Fitting a minibinder to a HEAT repeat protein

A tyrosine sits on one helix of our target, a HEAT repeat domain-containing protein, offering both a ring to pack against and a hydroxyl for hydrogen bonding. A 78-residue minibinder meets it and the surrounding surface with two helices. Every structure and binding effect described here is predicted by computation, not measured.

Target sequence: MSGPDIPLQAFAALLHSDNVATVCRALNMYQVAASYTRLSGGNPLEPLGGEVRLVAREILSRPPVEADEEIRAGFDHLSALNVLTSLAEPEDAELIARVLESTEDEQIRAVATLAAAAVRNQ

Starting binder: SIRMQIATFQGFIPFLKKLRKSDDPQMRELLKAFVEYGIEIIEELKREAEEEGDEESVKLAEEVLKDLRELWELVKDV

Backbone model:
Amino acid sequence: MSGPDIPLQAFAALLHSDNVATVCRALNMYQVAASYTRLSGGNPLEPLGGEVRLVAREILSRPPVEADEEIRAGFDHLSALNVLTSLAEPEDAELIARVLESTEDEQIRAVATLAAAAVRNQ
Amino acid sequence: SIRMQIATFQGFIPFLKKLRKSDDPQMRELLKAFVEYGIEIIEELKREAEEEGDEESVKLAEEVLKDLRELWELVKDV
Repeated sequence: MSGPDIPLQAFAALLHSDNVATVCRALNMYQVAASYTRLSGGNPLEPLGGEVRLVAREILSRPPVEADEEIRAGFDHLSALNVLTSLAEPEDAELIARVLESTEDEQIRAVATLAAAAVRNQ
Repeated sequence: SIRMQIATFQGFIPFLKKLRKSDDPQMRELLKAFVEYGIEIIEELKREAEEEGDEESVKLAEEVLKDLRELWELVKDV
């Protein structure tokens, strides 16, 4: 009938993991679902969008992670900003601006610019 | 870009394989759902790449699809 059912409880467990790489992968999963809505006529993870936004904000309130075997330096900020291109609210503008002002990472700057633009176009 | 979107999904493959190792039935259901979802997404991106004549992206999509279909064969019988 429509696209696959996604068990929201399982996704939420990944999103709230103690492992930052796992959290980042949950954010990436959300962004994929948000970006490709053609499969189901909507984002199947939408009911958790509010939780995803709050996790993204928590990540951006901390310094970006250092690189390890699983993820590049700043991958948490990059992942958080990606979901905010879809989820940001006007109140997120200041946090995004602080990331733009502080980052030396070109990829983070590019995505933060997109997220800032998304907030402005609301 | 199409190539970047496919490459991003390619980076998911190791994570999806980790989910297969979980003893939690809901994590295995999540894996199954995202493998199925991923096949559909990458097939769409491949079609778009074909329309643009982007042979490198088509080749990358085929590599990712091979991995996803192999994983699907491992997870479809739950």

Substitutions are always in the binder. Each mutant is built on the running best, initially the starting binder, and only improvements carry forward.

1. Q5V, Q26Y and A33I come together. Q5 hydrogen-bonds to that tyrosine, target Y36, while Q26 grazes target P7, Q9 and A10, and binder A33 rests on target I6. The combination is predicted to be very harmful. No reliable bound arrangement emerges, so contacts cannot show which substitution is responsible.

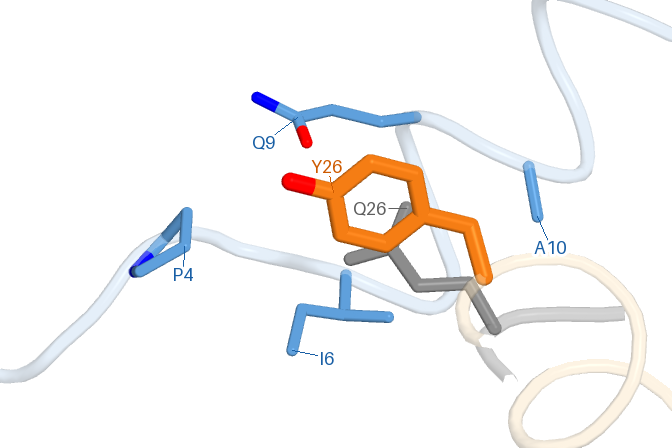
Q26Y near target P4, I6, Q9 and A10, with the old side chain gray, the new one orange and target residues blue. Throughout, dashed lines are the polar contacts of just the one model drawn; the text follows the consensus of the predictions, so the two can differ.

2. E29W replaces a glutamate that only brushes target P7. It is expected to reduce affinity. The tryptophan does lie against P7, so the contacts leave the decline unexplained.

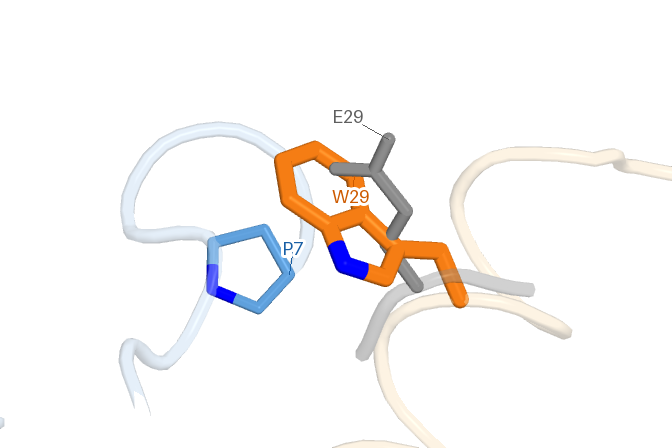
E29W beside target P7.

3. Y37I changes a tyrosine that touches target A33 and hydrogen-bonds to its backbone. This is predicted to be helpful and becomes the running best. I37 meets target P4 and Y36, while binder F34 gains target L45 and binder E40 gains target Y36. A smaller nonpolar side chain may let the second helix settle better.

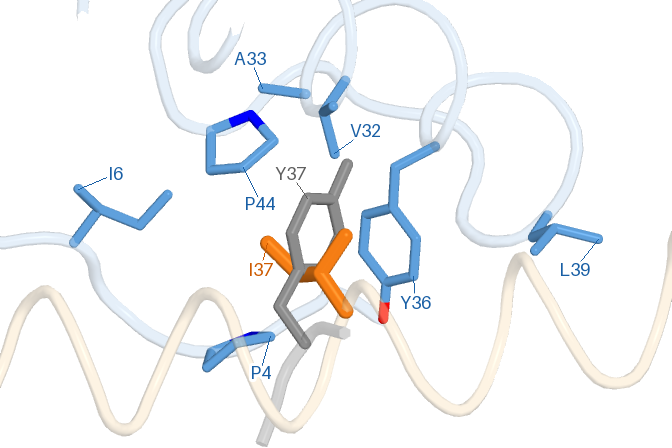
Y37I among target P4, A33 and Y36.

4. E29Y and L30M alter neighbors on target P7, with L30 also touching target A10, F11 and M29. The pair is predicted to be harmful. Both keep their partners and M30 adds target L14, but binder F34 loses target L45. The new side chains may shift the helix, though neither is tested alone.

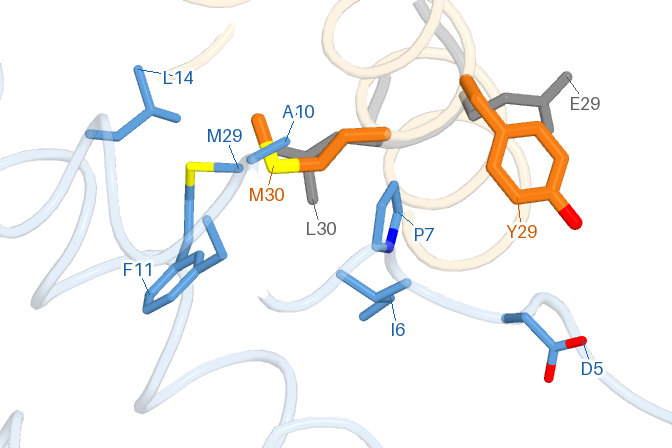
L30M and E29Y near target P7, A10, F11, L14 and M29.

5. M27V swaps out a methionine lying against target A10 and L14. The substitution is expected to reduce affinity. Valine scarcely reaches either, and binder L19 also loses target L14, suggesting that this nonpolar patch needs a longer side chain.

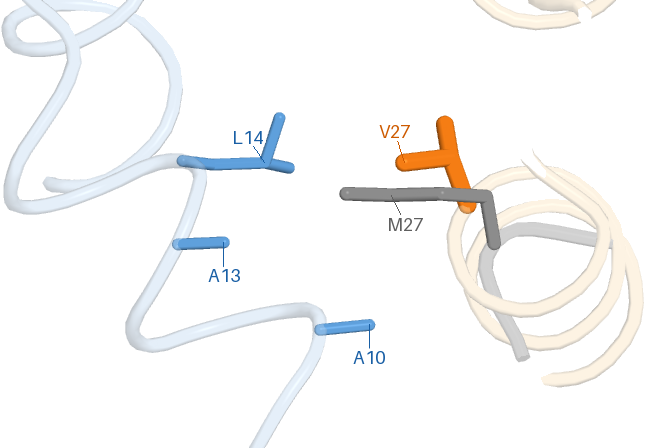
M27V beside target A10, A13 and L14.

6. F34I replaces a ring spanning target I6, M29, V32 and L45. It is predicted to be harmful. Of those partners, isoleucine retains only M29, probably because it lacks the breadth to bridge the hydrophobic cluster.

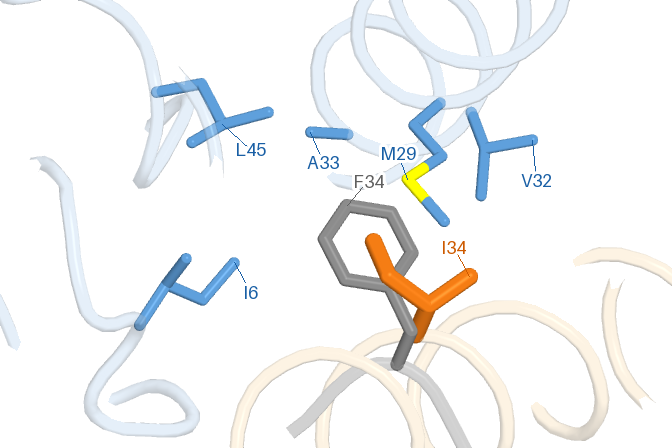
F34I among target I6, M29, V32 and L45.

7. A33S adds a hydroxyl to a binder alanine now resting on target P4. This is expected to reduce affinity. Serine hydrogen-bonds to the backbone of target D5 and touches target I6, which binder F34 loses. The new bond may not repay the cost of stripping water from a polar group.

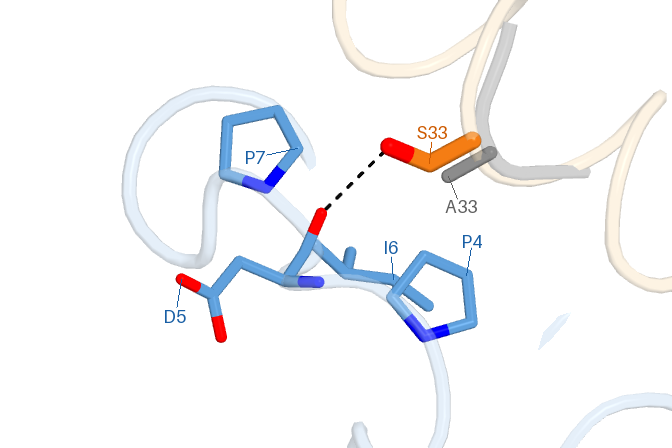
A33S near target P4, D5 and I6.

8. F15Q and A33I change a phenylalanine on target R25 and M29 and the alanine on target P4. The mutant is predicted to be very harmful, and it cannot be placed reliably on the target. Both mutants containing A33I share this fate, which hints at crowding without isolating the cause.

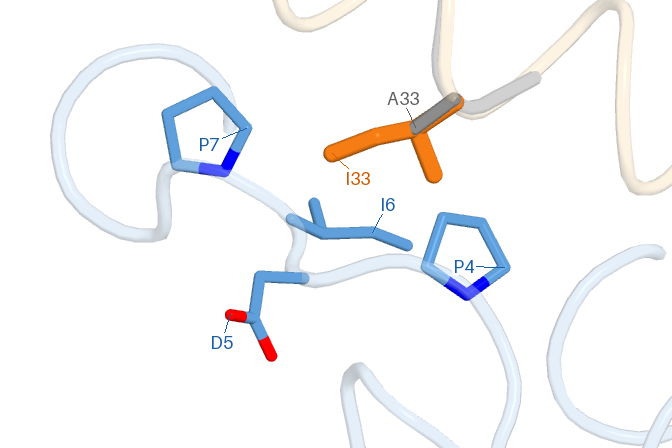
A33I, laid onto the earlier design's pose, near target P4, D5, I6 and P7.

9. L30I and E36W replace a leucine on target P7, A10, F11 and M29 and a glutamate on target P4. They are predicted to be harmless but bring no gain. I30 loses target M29 and W36 stays on target P4. Gains and losses elsewhere may cancel.

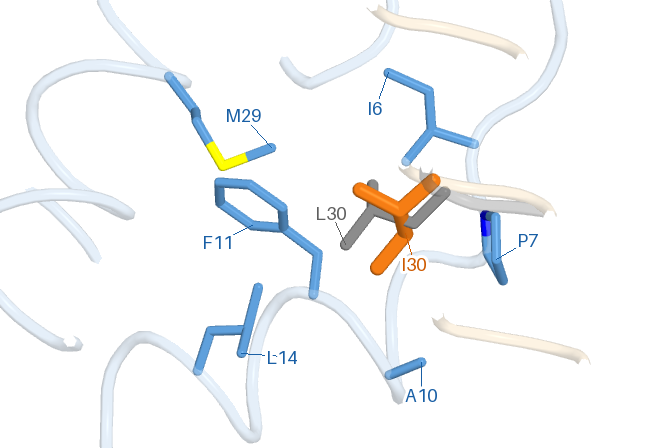
L30I among target P7, A10, F11 and M29.

10. F12L changes a ring that contacts target N28 and M29. It is expected to enhance affinity greatly and joins the running best. Leucine keeps both partners and adds target R25. Binder Q5 gains a hydrogen bond to target S35 and binder F15 reaches target T22, although binder F34 loses some packing. The smaller residue plausibly seats the first helix better.

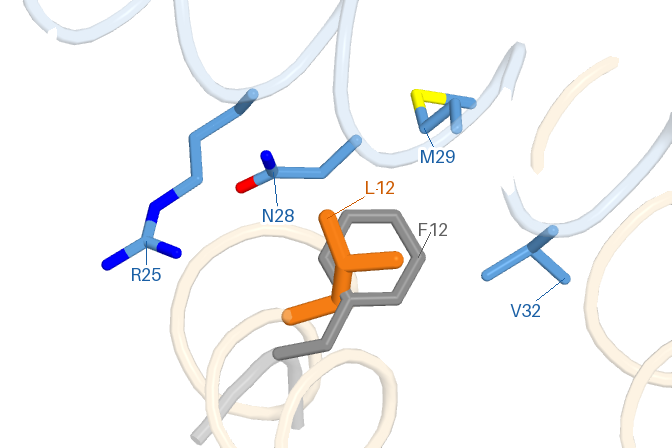
F12L against target R25, N28, M29 and V32.

11. I37M and I41L alter two isoleucines, the first on target P4, I6 and Y36, the second on target V32 and Y36. Predicted affinity hardly moves, so neither is kept. M37 adds target A33, and L41 trades target V32 for S35 and L39. This region seems to accept several aliphatic shapes.

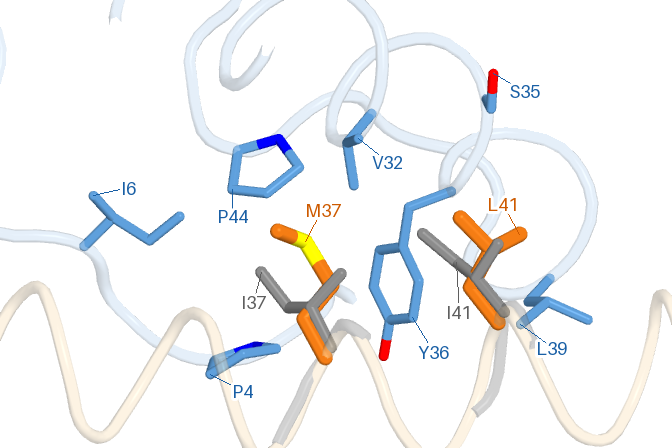
I37M and I41L around target P4, S35, Y36 and L39.

12. F15Y, E40I and E44I span both helices. F15 touches target L14, T22, R25 and M29, E40 hydrogen-bonds to target Y36, and E44 leans on target L39. The set is predicted to be very harmful. Y15 loses target T22, and I40 packs against target Y36 without the hydrogen bond. Either loss could matter, as could removing two negative charges.

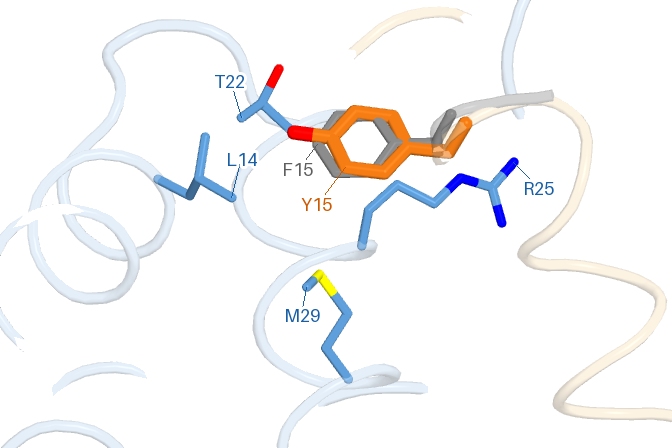
F15Y among target L14, T22, R25 and M29.

13. E29K and I41L replace a glutamate on target P7 and an isoleucine on target V32 and Y36. Together they are expected to enhance affinity, and both carry forward. K29 only skims target P7, L41 moves to target S35 and L39, and binder F34 regains target I6 and L45. Since I41L brought no gain alongside I37M, the charge reversal may contribute, but it is not isolated.

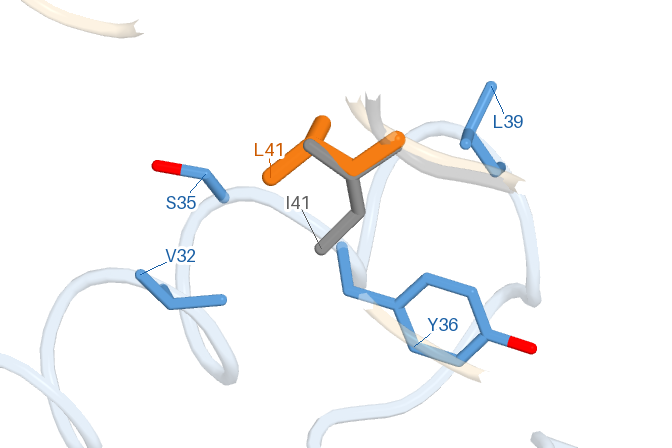
I41L near target V32, S35, Y36 and L39.

14. K18E, L19F and E40H change a lysine salt-bridged to target E70, a leucine on target L14 and the glutamate bonded to target Y36. The trio is predicted to be harmful. F19 keeps its partner, but both polar links vanish. Placing a glutamate near target E70 may also introduce repulsion.

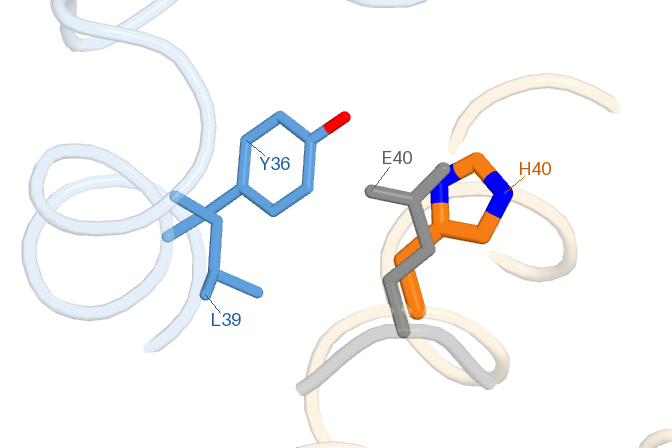
E40H beside target Y36 and L39.

15. F9M, L16Y and E36K replace a phenylalanine on target V32, a leucine with no lasting target contact and a glutamate on target P4. This mutant is predicted to be helpful and becomes the running best. M9 keeps target V32, Y16 reaches target M29, and K36 leaves the interface. Binder T8 also gains target N28, so added packing along the first helix may outweigh losses along the second.

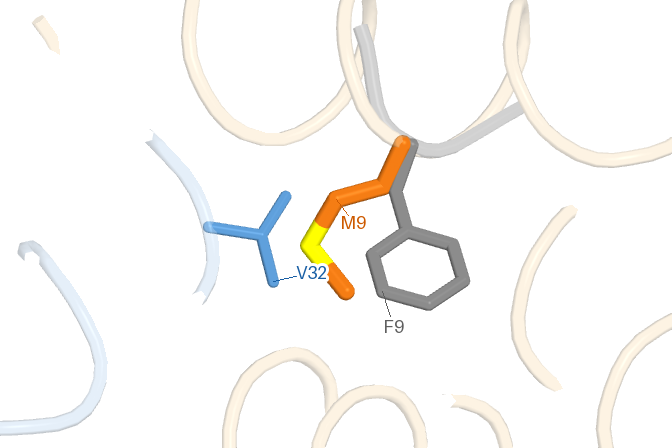
F9M beside target V32.

16. Q26M changes a glutamine resting on target P7. It is predicted to be harmless, leaving the running best in place. Methionine touches the same proline, apparently gaining little from being less polar.

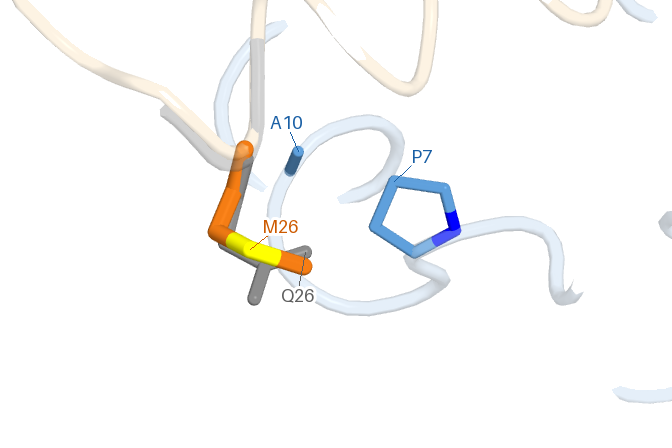
Q26M near target P7 and A10.

17. Q26L and L41E alter that glutamine on target P7 and a leucine on target S35. Expected affinity stays about level, and neither is retained. L26 remains on P7, while E41 adds a hydrogen bond to the backbone of target Y36 and a salt bridge to target R38. The cost of desolvating a charge may offset these bonds.

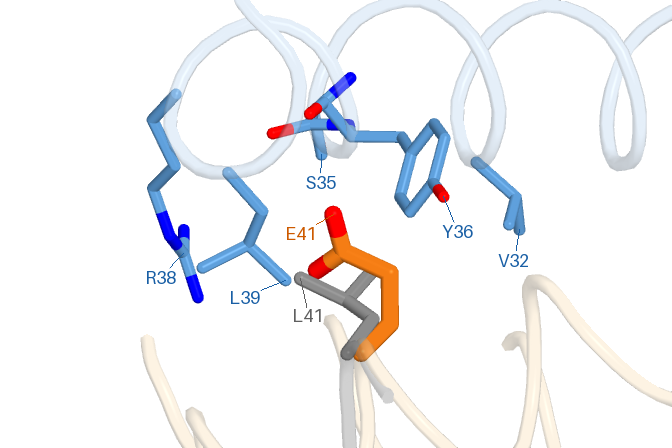
L41E among target S35, Y36 and R38.

18. Q5F and V78L replace a glutamine hydrogen-bonded to target S35 and a terminal valine with no stable target contact. The pair is predicted to be harmless but is no improvement. F5 lies across target Q31, V32 and S35, L78 stays free, and the backbone of binder G11 loses its bond to target R25. New packing may simply balance lost hydrogen bonds.

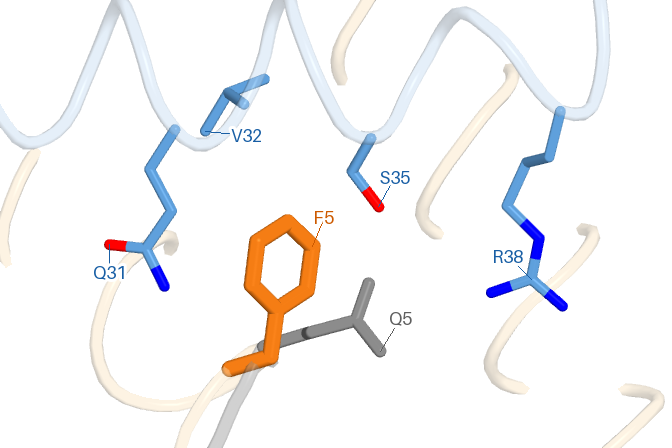
Q5F against target Q31, V32 and S35.

The overall best is mutant 15, which carries F9M, F12L, L16Y, E29K, E36K, Y37I and I41L. It is predicted to bind far better than the starting design, with a confidently modelled interface.

Final binder: SIRMQIATMQGLIPFYKKLRKSDDPQMRKLLKAFVKIGIELIEELKREAEEEGDEESVKLAEEVLKDLRELWELVKDV

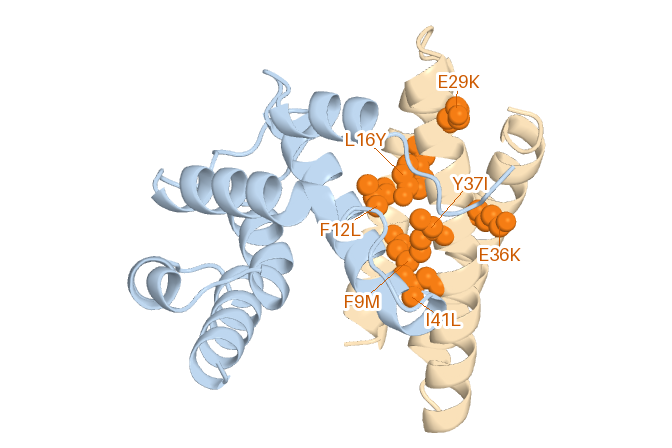
The final complex, with the target pale blue, the binder pale orange and side chains that differ from the start as orange spheres.

What does this target want? The predictions favor a hydrophobic core with carefully sized side chains. Binder position 12 prefers leucine to phenylalanine against target R25, N28 and M29, and position 37 prefers an aliphatic residue to tyrosine beside target Y36. Elsewhere reach matters: binder F34 does better with its broad ring, and binder M27 with its length. Binder F15 and L30 complete the core, though neither is varied alone.

Around that core, the predictions favor keeping binder K18 paired with target E70 and binder E40 bonded to target Y36. They also favor M9, Y16, K29, K36 and L41 in the binder, but all this evidence comes from combined substitutions. Binder positions 5, 26 and 41 appear tolerant. The predictions argue against large aromatics at position 29 and against enlarging the binder's alanine at 33. An extra contact is no guarantee of higher predicted affinity, particularly when a neighbor loses its packing in exchange.